# Designing a minibinder against a YmfL family protein

A tyrosine at the end of a helix, set among lysines and arginines, marks this site on the YmfL family putative regulatory protein of Vibrio parahaemolyticus. Every structure and outcome here was computed, and none was measured at the bench.

Target sequence: IMLVKFDSKKEVVKEIIKKTKGGRGTLAGAIGMSETTFNNKLYERNGCRFFDDEDLEAMEIHAGTYFLAQYRAGQRGGLFVPMAEFELDAEELSEIQIKEMAALGEANVEICRALADDQMID

Starting minibinder, 94 residues: MKVEIDILEIDSIDIEIIDDNGKKYLMQLKLDPELLAQAKEIISKQAGVAADIAKEAKTPKEAILRVNKAVKPYGLKVPQVSDDLGLSVEELNN

Structure prediction before any mutation:
């Protein structure tokens, strides 16, 4: 039972800022804007529209995070799993599938135990 | 009037004020670099103070002025504030 981590792209950017070495000034510089313009886009002030997709993708790449990808996957009821973190052959992919099934099984067992405990008298 | 507080770096507080028409105003507070060693405690405490004070104000301009007065003794400067309220960064930081 997994919840969507981000409620909006605004929350995605806030989390990217928290993960960026050097903070928001460094992030703004990396995507070619002043910190003042960055803040205006983040909070949609002074006639500024929120960041476009190109800016968001650049932020994500600079910070080395997958928060935007996770947000978009979550909007469609899915999960994002980065392939680059596996650096795997076919045998390792099968092992990951087995681990994912086992994790789901463990979550189901925990749910079943909670329901059984709730039903136990004494 | 709605008020949102964001702490995105250890040394700063963003205050977003949204009036009843949905217009947005920003006040950024940033800790004096000389106080960086104490930043975590100062930012956490003053974010709560700023939120309480801003919620009691009737207008965004009043909120910003009252917050600035309350947090200034704790070493917070204002590098950015909405300029369509007739407020200047220079005056707030004096």
């Amino acid at each position: 039972i997994m919840l969507v981590k981000f409620d909006s792209k605004k929350e995605v950017v806030k989390e990217i800022i928290k993960k960026t070495k050097g903070g928001r000034g460094t992030l703004a510089g990396a995507i070619g804007m002043s910190e003042t313009t960055f803040n205006n886009k983040l909070y949609e002030r002074n006639g500024c529209r929120f960041f476009d997709d190109e800016d968001l993708e650049a932020m994500e790449i600079h910070a080395g995070t997958y928060f935007l990808a996770q947000y978009r996957a979550g909007q469609r009821g899915g999960l994002f799993v980065p392939m680059a973190e596996f650096e795997l052959d076919a045998e390792e992919l099968s092992e990951i599938q087995i681990k994912e099934m086992a994790a789901l099984g463990e979550a189901n067992v925990e749910i079943c135990r909670a329901l059984a405990d709730d039903q136990m008298i004494d | 009037m709605k008020v949102e507080i964001d702490i995105l770096e250890i040394d700063s507080i963003d205050i977003e004020i949204i009036d009843d028409n949905g217009k947005k105003y920003l006040m950024q507070l940033k800790l004096d670099p000389e106080l960086l060693a104490q930043a975590k405690e100062i930012i956490s405490k003053q974010a709560g103070v700023a939120a309480d004070i801003a919620k009691e104000a009737k207008t965004p301009k009043e909120a910003i002025l009252r917050v600035n007065k309350a947090v200034k003794p704790y070493g917070l400067k204002v590098p950015q504030v909405s300029d369509d309220l007739g407020l200047s960064v220079e005056e707030l930081n004096n």

The tyrosine is the target's Y43. The starting binder met it with D6, D14, E16 and L26, spread across three strands, while L8 and E9 reached from a loop toward the target's I17 and R24. Each candidate was compared with the reference, meaning the best design up to that point. All changes were made in the binder.

## The binder's helices and outer loop

The first candidate, Q46R, changed a first-helix glutamine that had no steady contact with the target. It was predicted to weaken binding and was dropped. No reliable pose emerged, and the contacts offer no explanation.

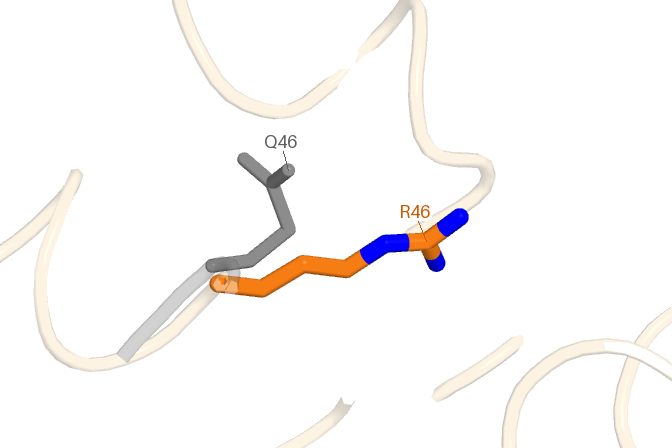
Q46R laid onto the reference pose, with no target residue close enough to draw; close-ups show old side chains in gray, new ones in orange and target residues in blue. Dashes in these pictures mark polar contacts in a single prediction; the text counts only contacts that most of the models share.

S82K replaced a loop serine that hydrogen-bonded to the target's R45. Predicted binding weakened, and the starting design remained the reference. The complex was too uncertain to read, though losing the serine's hydroxyl may have mattered.

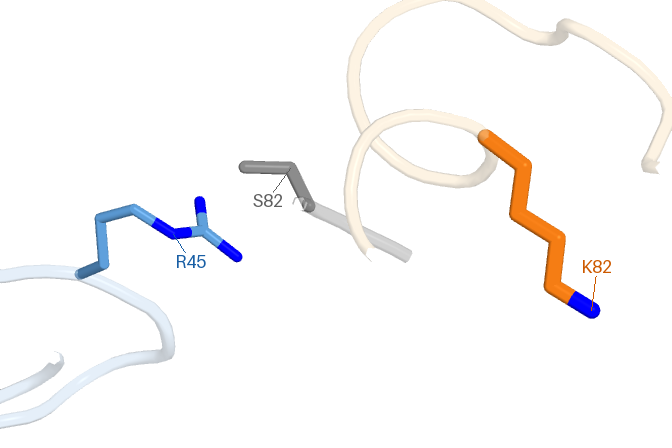
S82K beside target R45, laid onto the reference pose.

A63L enlarged an alanine in the second helix, also without a steady target contact. It was predicted to strengthen binding greatly and became the reference. The leucine stayed off the interface, yet binder E4 gained a salt bridge to target K14, L8 reached target K18, and D6 lost its hydrogen bond to target Y43. The benefit was presumably indirect, perhaps through better packing within the binder.

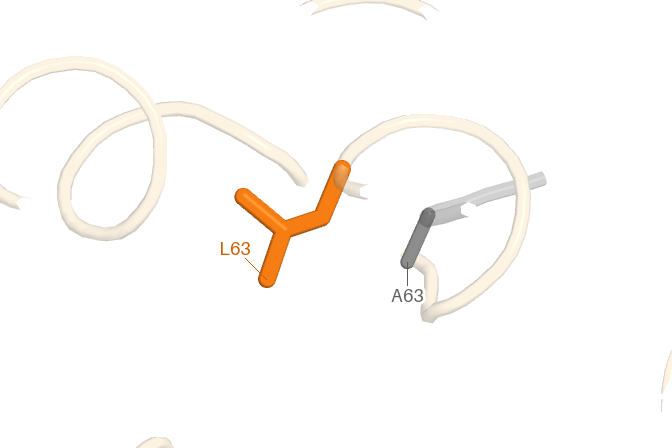
A63L, with no target residue near enough to be drawn.

## The loop facing the target's R24, and other positions

E9L removed a glutamate that lay against the target's I17, G23 and R24, forming a salt bridge with R24 and a hydrogen bond to its backbone. Binding was predicted to be much weaker, and the change was discarded. No dependable pose was found. Leucine can make neither polar interaction, which probably accounts for the loss.

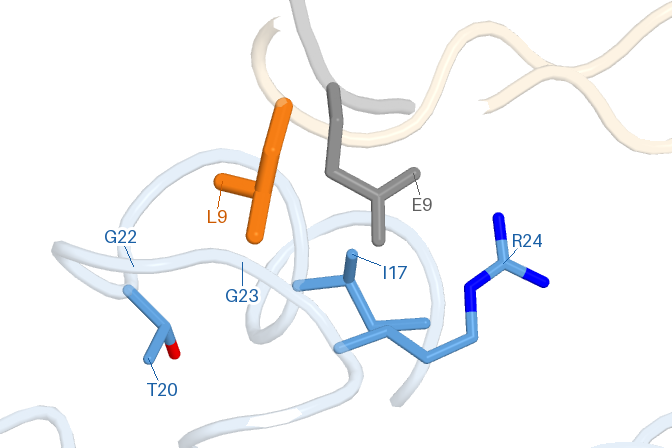
E9L near target I17, G23 and R24, laid onto the reference pose.

S82G stripped the side chain from a serine that now only grazed the target's R45. This was predicted to weaken binding greatly, so the serine stayed. The binder had no convincing placement. So faint a contact hardly explains the result, although both substitutions here could have disturbed the loop's shape.

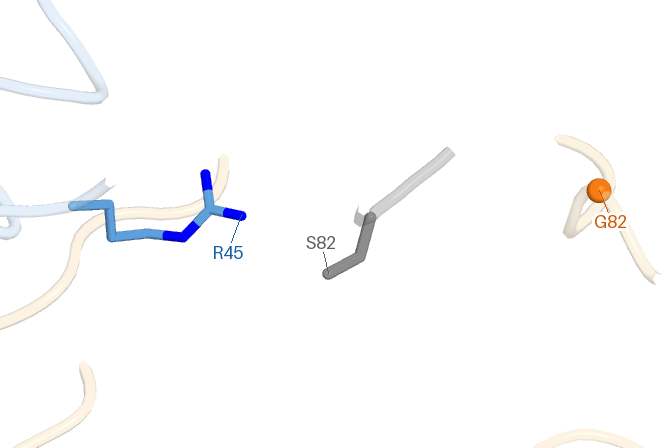
S82G next to target R45, laid onto the reference pose.

E4L+L8V+E9R+D14E came next. E4 had paired with target K14 while lying near target E11, and L8 had rested on target K14, I17 and K18. E9 and D14 both formed salt bridges with target R24, and D14 also hydrogen-bonded to target Y43. Predicted binding fell sharply, and the set was dropped. The pose was unresolved. An arginine facing the target's R24 is a plausible cause, but it was not tested alone.

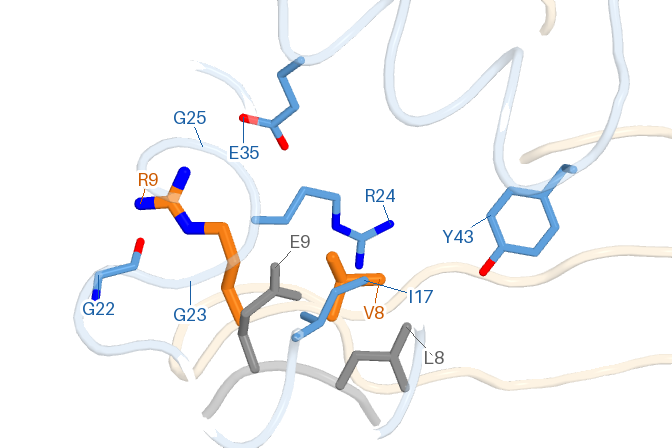
E9R and L8V near target I17, R24 and Y43, laid onto the reference pose.

## The strands across the target's Y43 and R45

I10P+L26Y+Q28E combined a loop position lacking steady target contact with two on the third strand. L26 had lain against target Y43 and R45, while Q28 only brushed target R24, E35 and N39. The candidate was predicted to strengthen binding and became the reference.

E28 formed a salt bridge with target R45 and a hydrogen bond to N39, Y26 rested on R45, and P10 stayed off the target. Binder D6 regained its hydrogen bond to target Y43, and binder K24 bonded to that tyrosine's backbone. The salt bridge to target K10 passed from E16 to E4, and L8 left target K18. An acid and an aromatic ring both suit an arginine, though no single change can be credited.

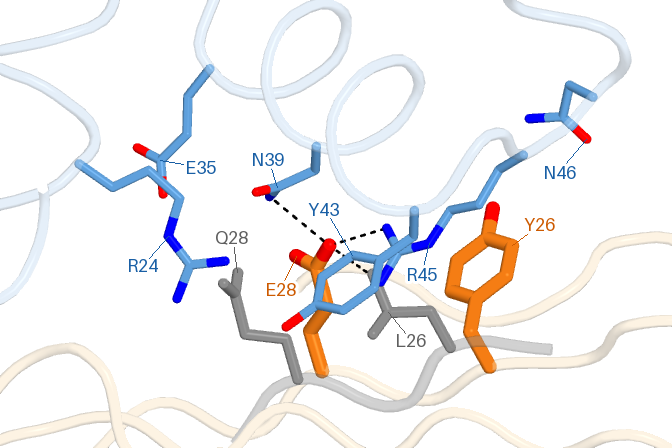
Q28E and L26Y with target N39, Y43 and R45.

In D6Q+L8V+K24R+Q80L, the old D6 had linked target K14 and Y43, and L8 had covered target K14 and I17. Binder K24 had bonded to the backbone of target Y43, and Q80 had skimmed target T36. A large weakening of binding was predicted, leaving the reference in place. No pose could be trusted. Losing D6's charge and shortening L8 may both have contributed.

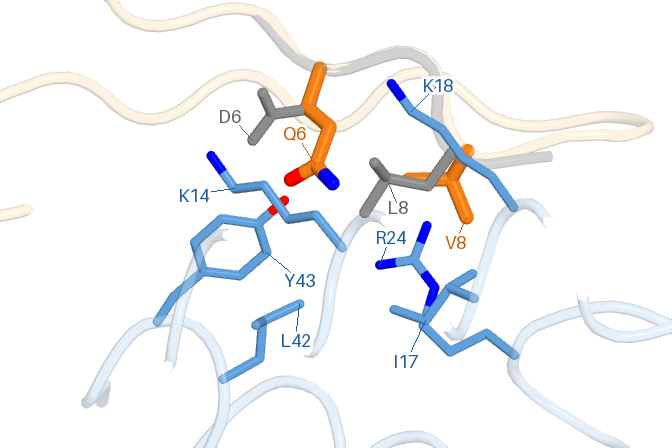
L8V and D6Q near target K14, I17 and Y43, laid onto the reference pose.

E9D shortened the acid that touched target G23 and held target R24 by both side chain and backbone. Predicted binding was essentially unchanged, and glutamate was retained. Aspartate preserved the salt bridge and backbone hydrogen bond, although it left G23 and sat near the like-charged target E35. The carboxylate seemed to matter more than its reach.

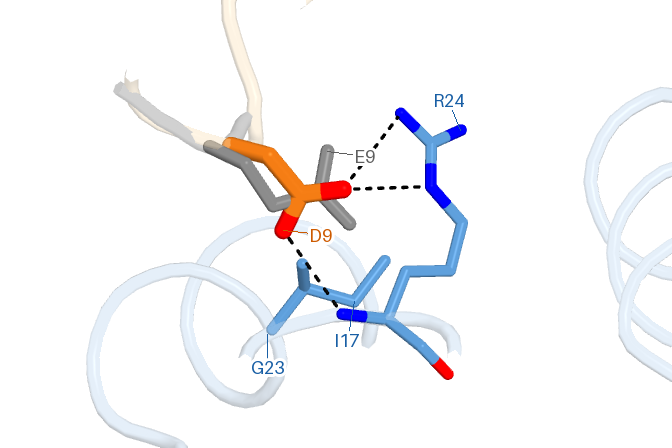
E9D with target I17, G23 and R24.

K24Q+L36K+Q46R+Q80N altered the lysine bonded to the backbone of target Y43, two first-helix residues with no steady target contact, and the glutamine at the edge of target T36. Together they were predicted to strengthen binding, and all were carried forward.

Q24 kept the backbone bond and added packing against target R45, while L8 gained contact with target R24. K36 and R46 stayed off the interface, and N80 only grazed target R45. Removing a positive charge beside a basic surface may have helped, but that change was not isolated. Q46R, unfavorable alone in the starting design, was at least tolerated in this combination.

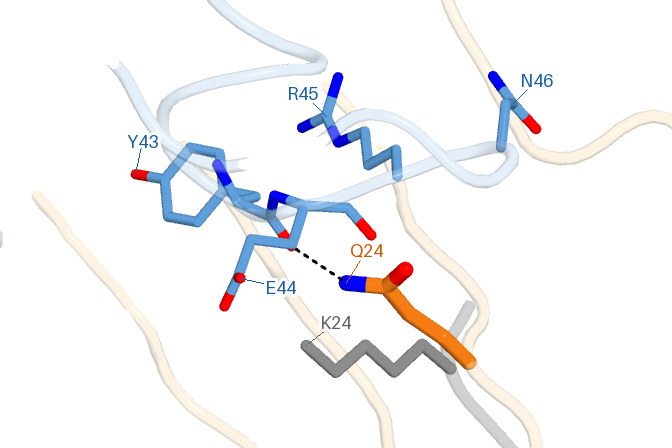
K24Q beside target Y43, E44, R45 and N46.

## The surface around the target's K14 and I17

D6W+I7E+S12Q+E16Y replaced the aspartate linking target K14 and Y43, and the glutamate that lay on Y43 and paired with target R45. I7 and S12 had only marginal contact with target K18 and R24, respectively. Binding was predicted to weaken greatly, and none of these was kept. No credible pose remained. Exchanging salt-bridging acids for bulky rings probably suited this basic surface poorly.

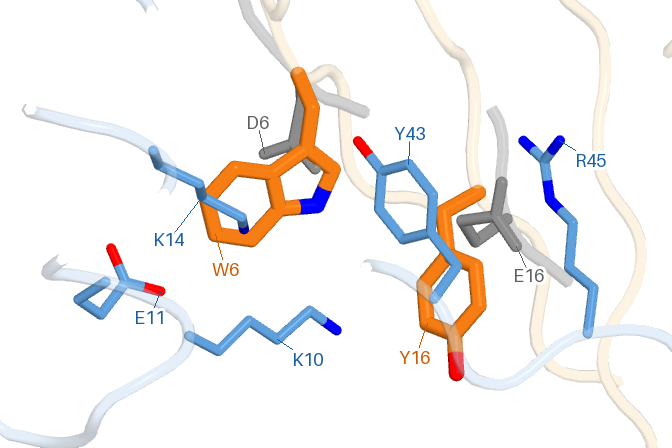
D6W and E16Y near target K10, K14, Y43 and R45, laid onto the reference pose.

D6I+L8Y+Q24I+N80Y changed that same aspartate, the leucine on target K14, I17 and R24, the glutamine bonded to target Y43's backbone, and the asparagine skimming target R45. The prediction was for far weaker binding, so the reference stood. The pose was uncertain. Isoleucine side chains cannot hydrogen-bond or pair with a charge, a possible cost at both 6 and 24.

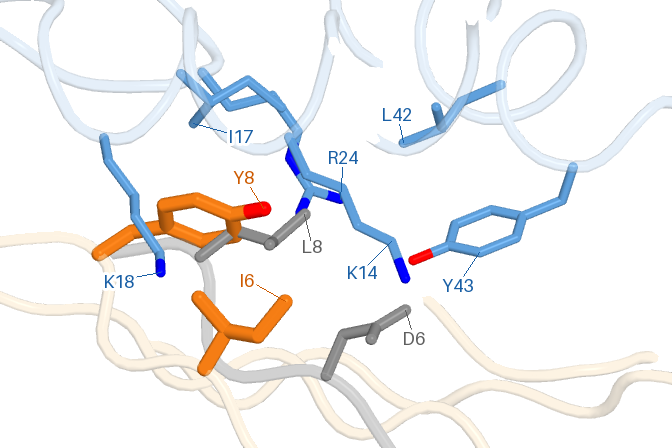
L8Y and D6I with target K14, I17, R24 and Y43.

E4K+Q24E+A50V+G75K reversed a charge that paired with target K10 and K14, and made the glutamine against target Y43 and R45 acidic. A50 and G75 had no steady target contacts. This candidate was predicted to weaken binding severely and was set aside.

The binder shifted. Its K4 paired with target E11 but sat near the positive K14, and its E24 and E16 paired with target K10. V50 and K75 stayed off the target. The bonds from D6 to target Y43 and from E16 to target R45 disappeared. The new salt bridges apparently did not compensate for the disrupted arrangement.

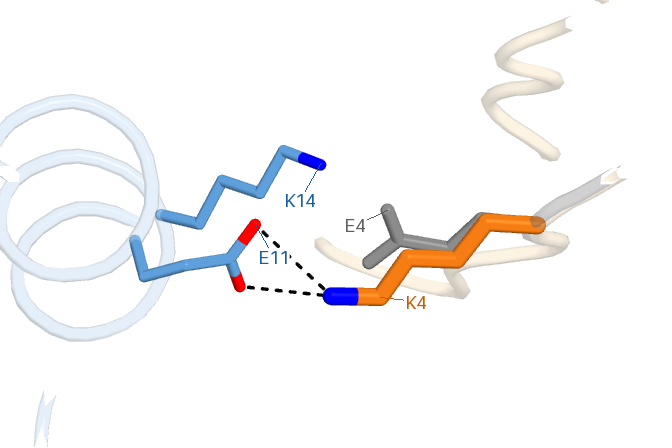
E4K with target E11 and K14, the earlier binder laid onto the new pose.

L8W enlarged the leucine resting on target K14, I17 and R24. Predicted binding weakened, and leucine stayed. Tryptophan kept those partners and hydrogen-bonded to target Y43, while D14 gained a salt bridge to target R45 and Y26 a hydrogen bond to target N46. However, E9 lost its contacts with target G23 and the backbone of target R24, and D6 no longer packed against target K14. The larger ring may have displaced its neighbors.

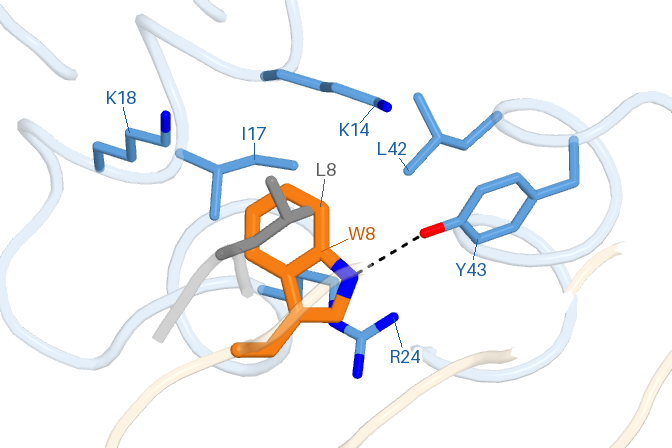
L8W among target K14, I17, R24 and Y43.

## The contacts between the target's two arginines

E9Q+S12F+E16D+Y26T changed the acid holding target R24, the serine grazing it, the acid on target Y43 and R45, and the tyrosine against R45. Much weaker binding was predicted, and the candidate went no further. It gave no reliable pose. Neutralizing position 9 is a likely contributor, though the shorter side chains facing R45 could share responsibility.

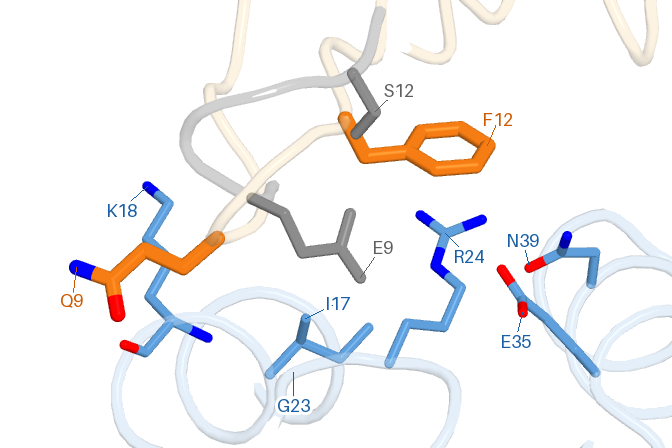
E9Q and S12F near target G23, R24, E35 and N39.

E9A trimmed the glutamate on target G23 and R24 to a methyl group. It was predicted to weaken binding greatly and was not adopted. Alanine made no steady target contact, and the binder moved: E16 paired with target K10 and K14, while D6 lost its hydrogen bond to target Y43. Alongside the leucine and aspartate results, this suggests that a carboxylate at position 9 anchored the pose.

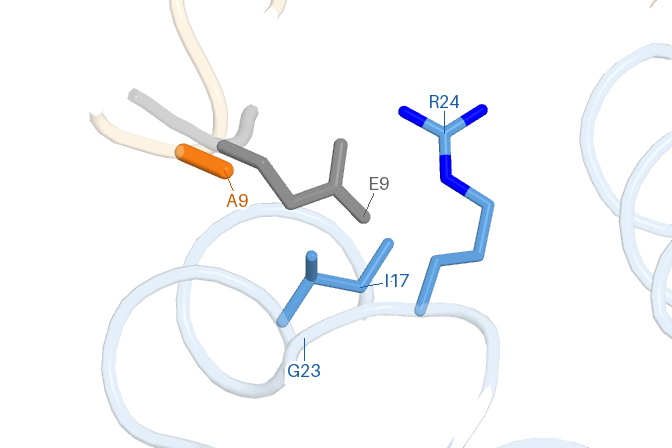
E9A with target I17, G23 and R24.

L8M+Q24L+E28R replaced the leucine on target K14, I17 and R24, the glutamine on target Y43 and R45, and the glutamate joining target N39 and R45. Predicted binding dropped steeply, and the reference was unchanged. The binder's placement was unresolved. Arginine at 28 would turn an attraction to target R45 into repulsion, though the other changes may also have hurt.

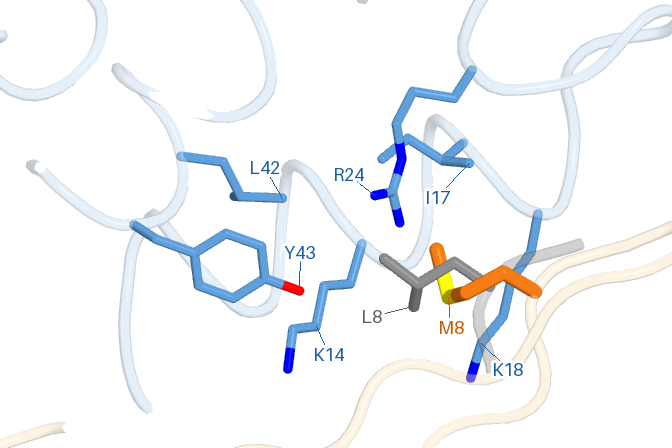
L8M near target K14, I17, R24 and Y43.

L8P+D14S+Q24R+Y26W changed the same leucine and glutamine, the aspartate linking target R24 and Y43, and the tyrosine on target R45. The combination was predicted to weaken binding greatly and was dropped.

Of the leucine's partners, P8 kept only target R24. S14 touched target Y43 and hydrogen-bonded to target R45, but gave up the aspartate's salt bridge. The binder's new R24 only brushed target Y43 and E44, and E4 lost its pairing with target K14. W26 lay against target R45 and N46, which seemingly could not offset these losses.

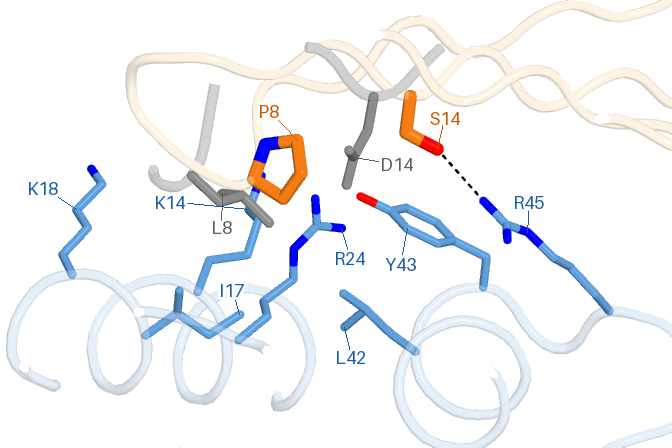
L8P and D14S with target K14, I17, R24, Y43 and R45.

## What the target wants from a binder

The best design carried I10P+K24Q+L26Y+Q28E+L36K+Q46R+A63L+Q80N. Its interface was modelled with confidence, and it was predicted to bind far more strongly than the starting design.

Final sequence: MKVEIDILEPDSIDIEIIDDNGKQYYMELKLDPELKAQAKEIISKRAGVAADIAKEAKTPKELILRVNKAVKPYGLKVPNVSDDLGLSVEELNN

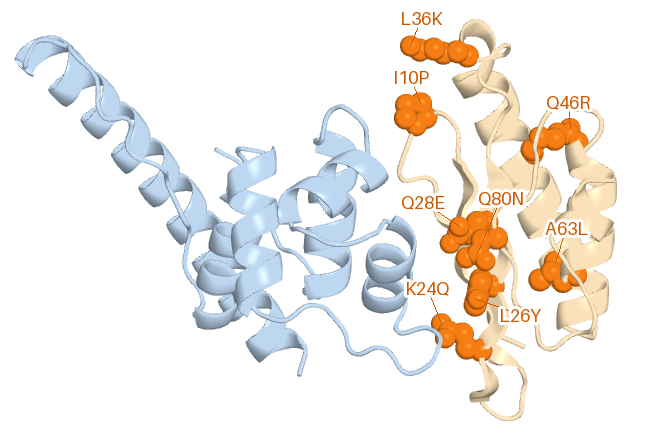
The final complex, with the target in pale blue, the binder in pale orange and side chains that differ from the start as orange spheres.

The predictions favored an acidic binder face matched to the target's lysines and arginines. The clearest preference was at binder position 9, where glutamate or aspartate engaged both the side chain and backbone of target R24. The other favored acids were E4 against target K10 and K14, D6 between target K14 and Y43, D14 between target R24 and Y43, E16 against target Y43 and R45, and E28 between target N39 and R45. Evidence for these came only from grouped changes.

Leucine was favored at binder position 8, over target I17 and the flanking K14 and R24. A neutral, polar glutamine at binder 24 suited the backbone of target Y43, and tyrosine at 26 suited target R45. Away from the interface, leucine at 63 gave a large predicted gain, and serine at 82 fared better than either replacement.

The predictions argued against removing or reversing the interface acids, putting tryptophan at position 8, or placing arginine or aliphatic side chains at binder 24, although that last evidence was also grouped. They favored preserving the hold on the target's R24, Y43 and R45 over adding contacts that disturbed it.